The target was Lectin-C, a carbohydrate-binding protein from pokeweed (Phytolacca americana). Its site for the binder consisted mostly of loops, with acidic and nonpolar side chains close together.

Target sequence, possibly one domain of the protein: APVCGVRASGRVCPDGYCCSQWGYCGTTEEYCGKGCQSQCDYNRCGKEFGGKECHDELCCSQYGWCGNSDGHCGEGCQSQCSYWRCGKDFGGRLCTEDMCCSQYGWCGLTDDHCEDGCQSQCDLPT

Starting design, a 72-residue minibinder: DNEEIVEAFVEAFEAAGDGDINKLAKIMKFYMERGILTLREAFKVNRRILKKGLISFQQALELRKLIRRLGQ

Modelled complex:
């Protein structure tokens, strides 16, 4: 049975997720695109969207889209542009997705991130 | 770290060839519960199968979350 939208008494999805035309919650174009019933701007951000910051600390591209690619986090990024940065030189920022923080302040999952010099979320439990 | 057991897991995953991180996590759970595989070793297996191209980066992130939960 539908869990959101008109067939579910107007309920909205948890965590800001989009309500698809069929009354189900998700975050891809199937849910957020044509026919979306509510919270359809889940993946949008920035000045054209009221200064909204992205979920999951994602970068807001110059075009108002949430993501973590170079196109989102690089030139023109509107907010949360340090997604891939971490550690002492970045205010002690912890990487998302349990990624390791390298000695140089980069998030990743190589030995260089997770072993010698790792600043946080290393192989050892905290 | 016991590099021999890390390599055994990597070789077994490669030989299976299915890229099935959920099955791998279940096997890791079995050996971690018996004190044979440590949490640190499980994380190392994840990074090595990623480095060998046996799984995608997104799969590696998912497996890391699964492994972290096993250590709790």
């Amino acid at each position: 049975a539908p869990v959101c939208g008109v067939r579910a008494s107007g309920r909205v999805c948890p965590d800001g997720y989009c309500c698809s035309q069929w009354g189900y919650c998700g975050t891809t174009e199937e849910y957020c695109g044509k026919g979306c019933q509510s919270q359809c701007d889940y993946n949008r951000c920035g000045k054209e969207f009221g200064g909204k910051e992205c979920h999951d600390e994602l970068c807001c591209s110059q075009y108002g889209w949430c993501g973590n690619s170079d196109g989102h986090c690089g030139e023109g990024c509107q907010s949360q542009c340090s997604y891939w940065r971490c550690g002492k030189d970045f205010g002690g920022r912890l990487c998302t997705e349990d990624m390791c923080c390298s000695q140089y302040g980069w998030c990743g999952l190589t030995d260089d991130h997770c072993e010698d010099g790792c600043q946080s979320q290393c192989d050892l439990p905290t | 770290d016991n590099e021999e057991i890390v390599e055994a897991f990597v070789e077994a995953f490669e030989a299976a060839g299915d890229g099935d991180i959920n099955k791998l996590a279940k096997i890791m759970k079995f050996y971690m519960e018996r004190g044979i595989l440590t949490l640190r070793e499980a994380f190392k297996v994840n990074r090595r199968i990623l480095k060998k191209g046996l799984i995608s980066f997104q799969q590696a992130l998912e497996l890391r979350k699964l492994i972290r939960r096993l250590g709790q």

The binder met the site with helices 3 and 4. On helix 3, L39, R40 and F43 lay against the target's D123 to P125 stretch, K44 and R47 paired with acidic residues, and L50 touched target L109. On helix 4, F57 and L61 covered target M99 and L109, while R64, K65 and R68 formed salt bridges with target E97 or D98. All structures and binding outcomes here were predicted by computation, and none was measured.

## Variant 1: L37->V, K44->R, L61->I

Combining L37->V, K44->R and L61->I left computed binding about level with the starting design, which was retained. Binder loop position 37 made no lasting target contact either way, and arginine at 44 preserved the salt bridge to target E115. Isoleucine at 61 still touched target E97 but no longer M99 or L109. Binder L39, R40 and L50 also lost packing, perhaps offset by a new salt bridge from R40 to target E115.

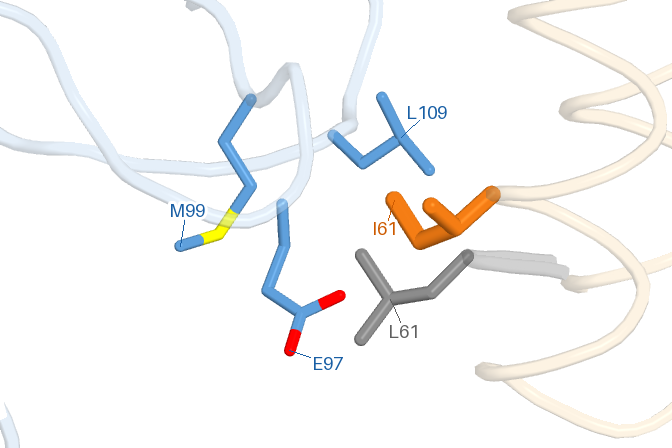
Binder L61->I, with the old side chain in gray, the new one in orange, and target E97, M99 and L109 in blue. Here and below, any dashes link polar atoms that lie close in one sampled model; some don't hold up in repeat predictions, and the text doesn't count them.

## Variant 2: A60->I

A60->I brought a large predicted loss and was discarded. The alanine, on helix 4, had only grazed target L109, and with isoleucine the binder could not be placed reliably. A light contact can look like room to grow, but this space may have fitted little more than a methyl group.

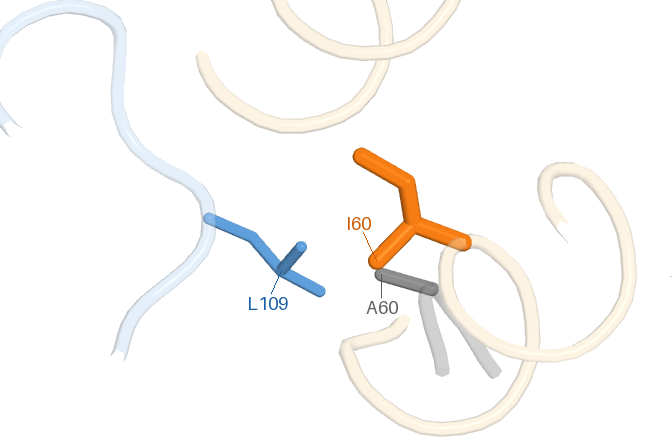
Binder A60->I beside target L109.

## Variant 3: N22->Y

With N22->Y, the binder was predicted to bind better and became the best design so far. Neither residue at this helix 2 position held a contact with the target, and the only interface change was that binder L39 stopped packing against target P125. The contacts did not explain the gain.

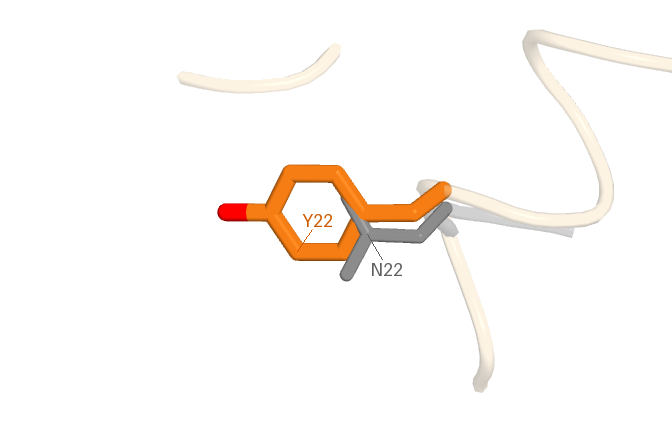
Binder N22->Y, with no target residue close enough to draw.

## Variant 4: A60->N

A60->N came out far behind in the prediction and was dropped. Where alanine had brushed target L109, asparagine left no dependable model of the complex. Since both a polar and a nonpolar replacement had fared badly, size seemed a likelier cause than polarity.

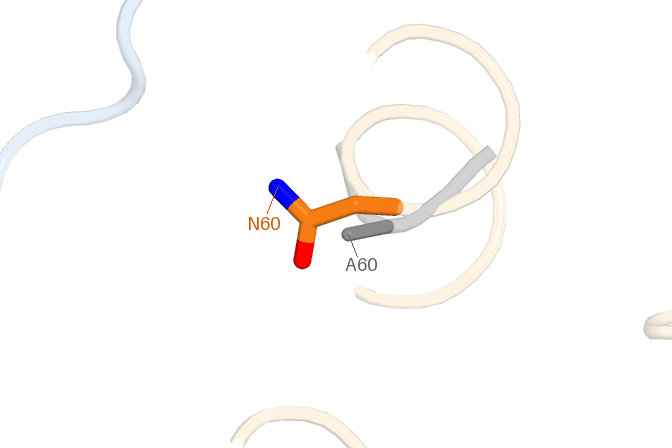
Binder A60->N, with the old binder overlaid on the new pose and no target residue in range.

## Variant 5: E62->K

Computed binding went up with E62->K, which joined Y22 in the best design so far. Position 62 on helix 4 had no steady partner on the target before or after, but nearby binder K65 gained packing against target E97, and binder R68 gained a hydrogen bond to the backbone of target Q121. Replacing a negative charge with a positive one plausibly suited a helix facing an acidic surface.

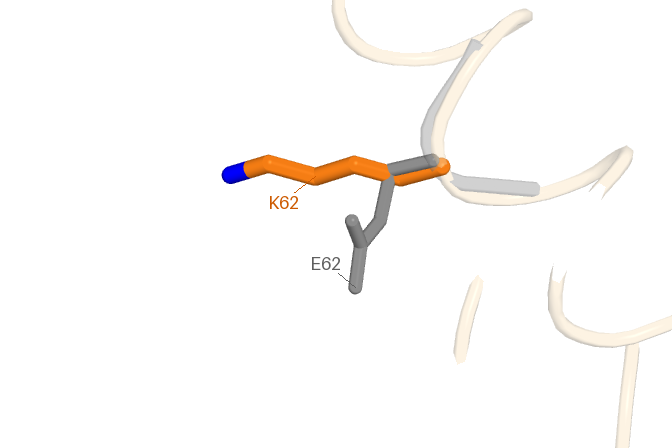
Binder E62->K, with no target residue near enough to show.

## Variant 6: E11->D, K26->E, L54->V

E11->D, K26->E and L54->V together made little difference to predicted binding and were not adopted. They sat in helix 1, helix 2 and a loop, all without stable target contacts. Elsewhere, binder L39 regained target P125, and binder R68 moved its backbone hydrogen bond from target Q121 to L124. Binder L61 and K65 lost packing against target M99 and E97, respectively, so gains and losses may have cancelled.

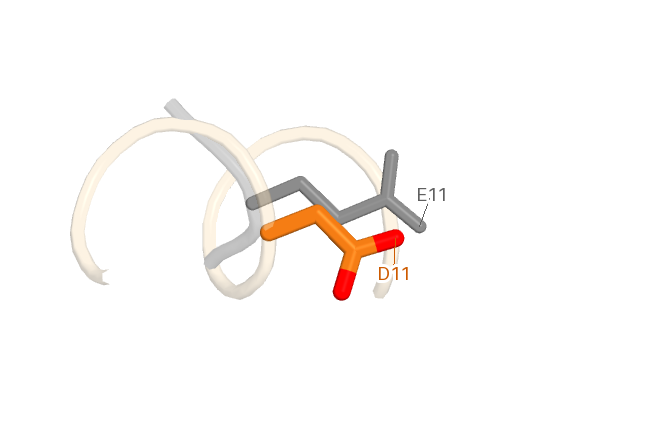
Binder E11->D, with no target residue within drawing distance.

## Variant 7: L50->W

L50->W sent computed binding sharply down, so leucine stayed. It had rested against target L109 from helix 3, whereas the tryptophan variant found no convincing placement. Both residues are hydrophobic, which suggested that the large, rigid indole ring did not fit.

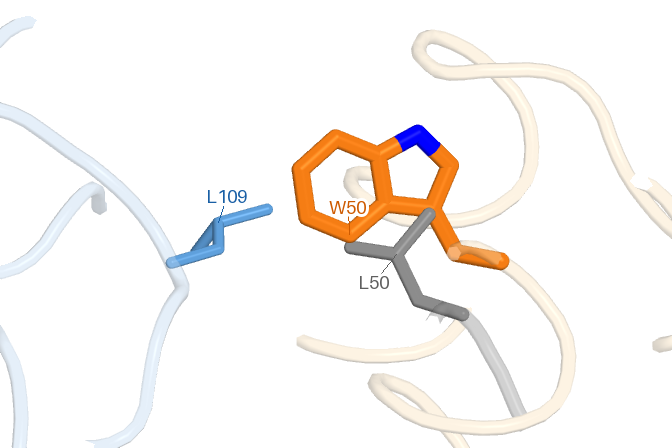
Binder L50->W next to target L109.

## Variant 8: E11->D, K26->E, M32->I

The set E11->D, K26->E and M32->I gave a probable loss in predicted binding and was set aside. None of these positions on helices 1 and 2 engaged the target consistently. Binder L39 picked up target L124 while binder L61 lost target M99, hinting at an indirect effect that this variant could not assign to one mutation.

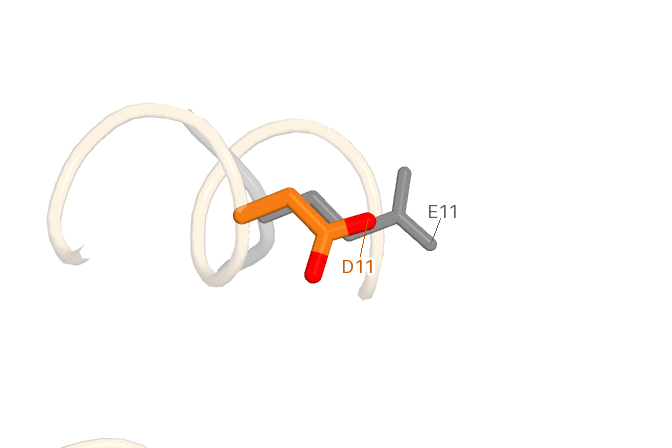
Binder E11->D, too far from the target for any of its residues to appear.

## Variant 9: R64->Y

The R64->Y variant was predicted to bind far worse and was rejected. From helix 4, arginine had formed salt bridges with target D98 and D123, hydrogen-bonded to the target backbone at D98, Q121 and C122, and packed against target D98 and L109. No reliable complex emerged with tyrosine, probably because it lacks arginine's charge and cannot donate hydrogen bonds in several directions at once.

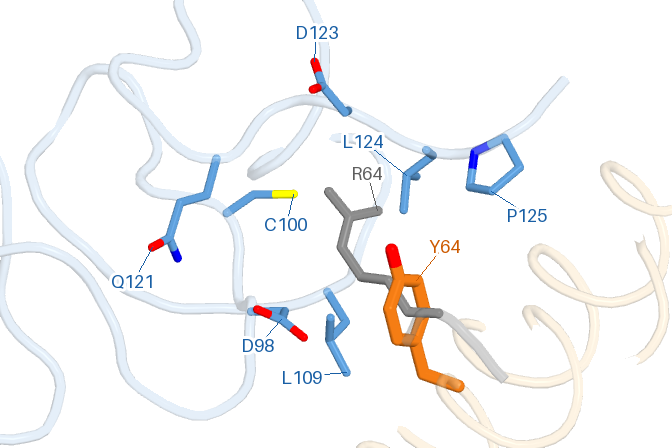
Binder R64->Y among target residues including D98, L109, Q121 and D123.

## Variant 10: I21->V, K26->E, L54->V

A slight predicted gain followed I21->V, K26->E and L54->V, and all three entered the best design so far. These helix 2 and loop positions had no persistent target contacts, and the interface showed no change to explain the result. Variant 6 had shared the last two mutations, which hinted at a role for V21, but it had also carried E11->D, so the credit remained unresolved.

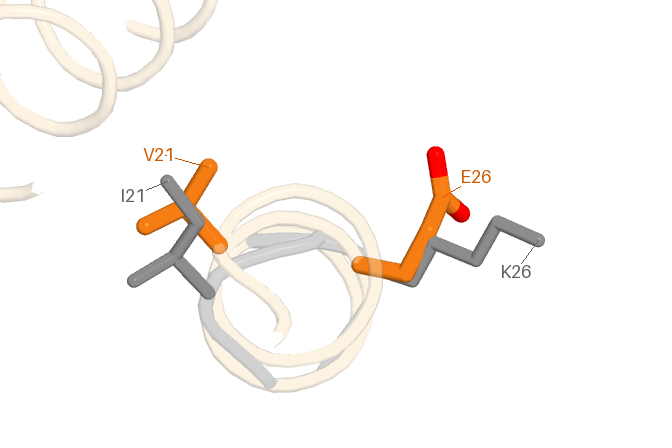
Binder I21->V and K26->E, with no target residue close enough to include.

## Variant 11: L39->Y, R40->Y, L50->Q

Changing helix 3 with L39->Y, R40->Y and L50->Q caused a steep fall in computed binding, and none was kept. Binder L39 had skimmed target D123, while binder R40 and L50 had leaned on target L124 and L109, respectively. The new complex was too uncertain to interpret. Added aromatic bulk, a lost positive charge or a polar amide beside target L109 could each have contributed.

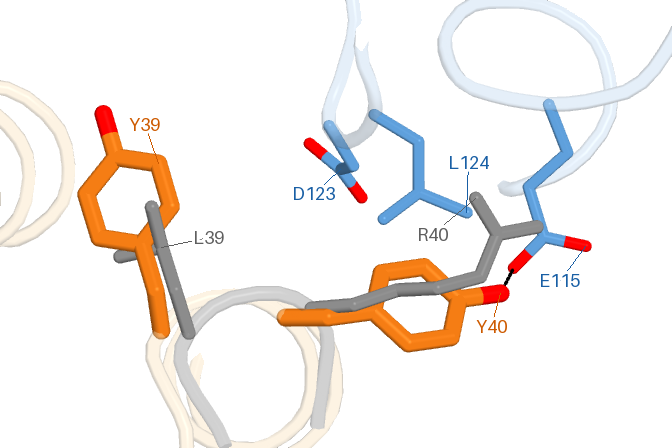
Binder R40->Y and L39->Y with target E115, D123 and L124.

## Variant 12: Y22->N, L50->F, K62->E

Y22->N, L50->F and K62->E finished far behind in the prediction, leaving the best design so far unchanged. Phenylalanine at 50 lost leucine's contact with target L109, and binder L61 and R64 lost some packing too. Binder R40 gained salt bridges to target E115 and D116, but binder D1 approached the like charge of target E115. The mutations at 22 and 62, though still outside the interface, undid earlier predicted gains, so phenylalanine could not take all the blame.

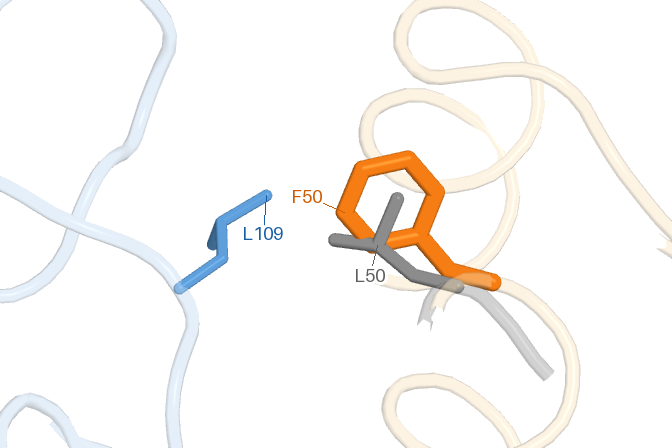
Binder L50->F alongside target L109.

## Variant 13: F57->Y

F57->Y produced a predicted loss and was not carried forward. On helix 4, tyrosine still covered target M99 and L109, as phenylalanine had. Binder R47 gained packing against target D111, but binder L61 lost target L109 and binder R68 lost its hydrogen bond to target Q121. The added hydroxyl may have sat poorly in this nonpolar patch and nudged the helix.

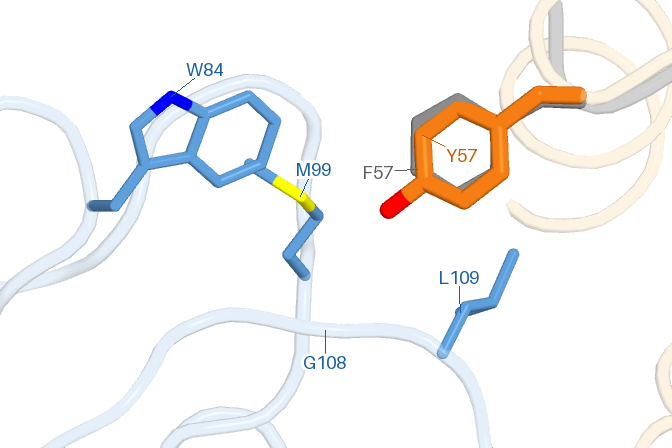
Binder F57->Y with target W84, M99, G108 and L109.

## Variant 14: R47->H, L50->Y, F57->I

Computed binding dropped heavily with R47->H, L50->Y and F57->I, and the variant was discarded. Binder R47 had bridged to target D111, E115 and D123, and all three original residues had touched target L109. Afterward the binder had no trustworthy position on the target. Charge pairing and nonpolar fit were probably disturbed together, though their shares could not be separated.

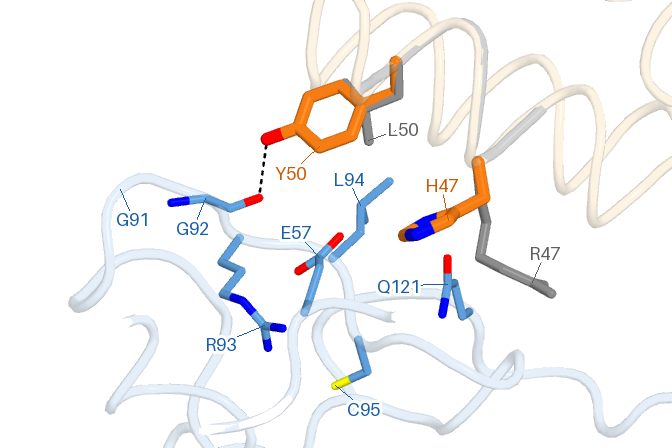
Binder R47->H and L50->Y, with the old binder overlaid on the new pose, near target E57, G91 to C95 and Q121.

## Variant 15: R47->M

On its own, R47->M was predicted to bind much worse, so arginine remained on helix 3. Besides its salt bridges to target D111, E115 and D123, it had lain against target L109, T110 and C114. Methionine is also long and flexible but uncharged, and it gave no well-defined complex. That pointed to the charged tip as a key part of arginine's role.

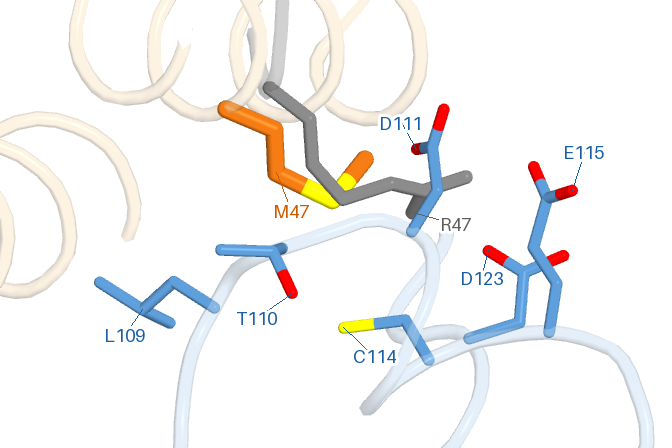
Binder R47->M amid target L109, T110, D111, C114, E115 and D123.

## Variant 16: M32->I

M32->I alone came out behind in the prediction and was left out. Neither side chain at this helix 2 position made a sustained target contact. Even so, binder R40, L61 and R64 lost packing against target L124, M99 and D98, respectively, while binder F43 gained target L124 and binder R68 bonded to the backbone of target D123. Branched isoleucine may have altered how the binder's helices sat together, consistent with the probable loss in variant 8.

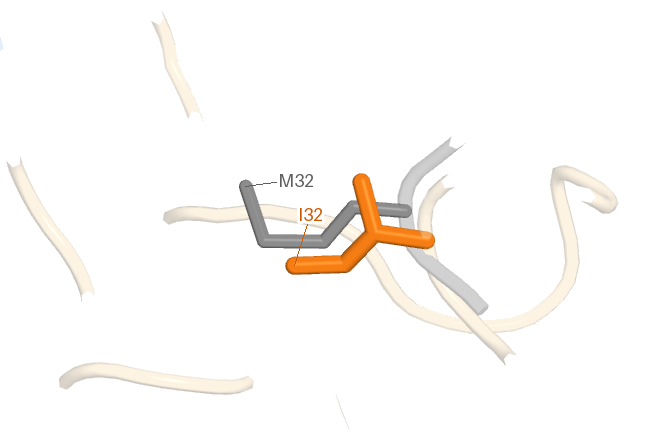
Binder M32->I, with no target residue near enough to appear.

## Variant 17: L39->E, A60->V, K65->R

A large predicted loss ruled out the combination of L39->E, A60->V and K65->R. Binder L39 and A60 had lightly touched target D123 and L109, respectively, and binder K65 had paired with target E97. The new contacts could not be modelled with confidence. Arginine conserved the charge at 65, making crowding at 60 or repulsion between binder E39 and target D123 likelier causes, though neither was isolated.

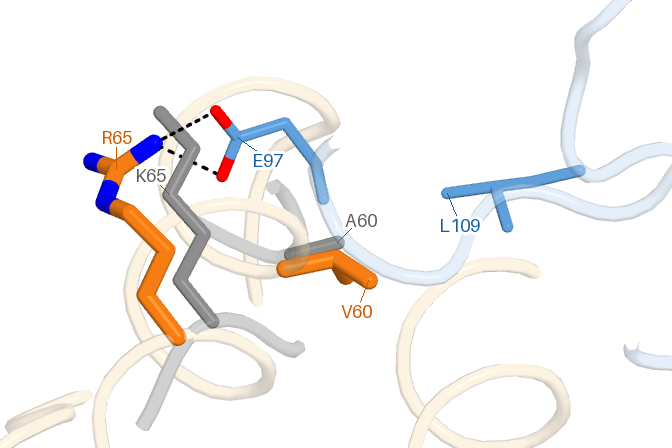
Binder K65->R and A60->V, with the old binder overlaid on the new pose, beside target E97 and L109.

## Variant 18: A60->W

With A60->W, computed binding went far down, and alanine was retained. Its glancing contact with target L109 gave way to an unreliable placement of the whole binder. As with isoleucine and asparagine, a larger side chain seemed to prevent helix 4 from settling against the target.

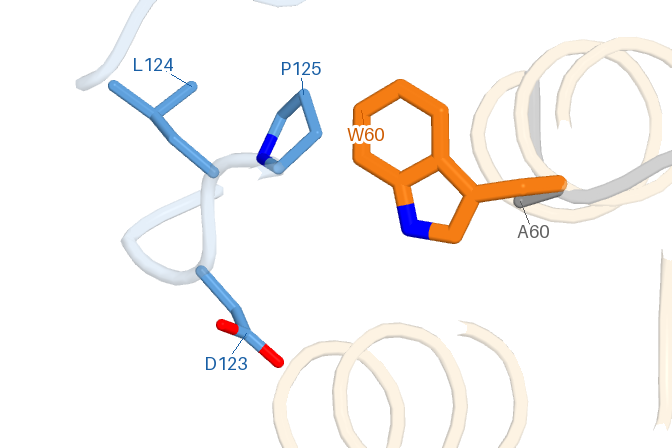
Binder A60->W, with the old binder overlaid on the new pose, near target D123, L124 and P125.

## The final design and what the target favored

The best design overall was variant 10: DNEEIVEAFVEAFEAAGDGDVYKLAEIMKFYMERGILTLREAFKVNRRILKKGVISFQQALKLRKLIRRLGQ

It carried I21->V, N22->Y, K26->E, L54->V and E62->K and was predicted to bind far better than the start, with moderate confidence in the modelled interface. None of these residues contacted the target steadily, so their benefit was presumably indirect.

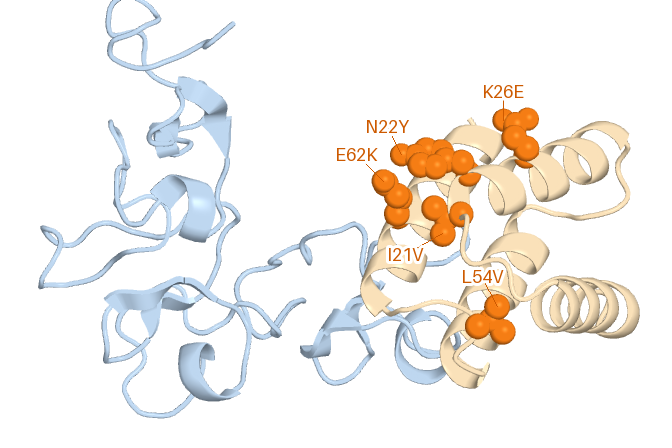
The final complex, with the target in pale blue, the binder in pale orange and side chains that differ from the start as orange spheres.

The predictions favored a binder that met the target's acidic residues with positive charge. Arginine was preferred at binder 47, facing target D111, E115 and D123, and at binder 64, facing target D98, D123 and nearby backbone. Binder K44, K65 and R68 added salt bridges to target E115, E97 and D98, respectively, while binder R40 and F43 lay against target L124 and D123. Outside the interface, the binder did better with tyrosine at 22, methionine at 32 and lysine at 62.

Around target M99 and L109, the predictions favored closely fitted nonpolar side chains on the binder: leucine at 50 and phenylalanine at 57, supported by L61, with a small alanine at 60. They argued against enlarging position 60, putting an aromatic ring at 50, adding a hydroxyl at 57, or giving up the arginine at 47 or 64.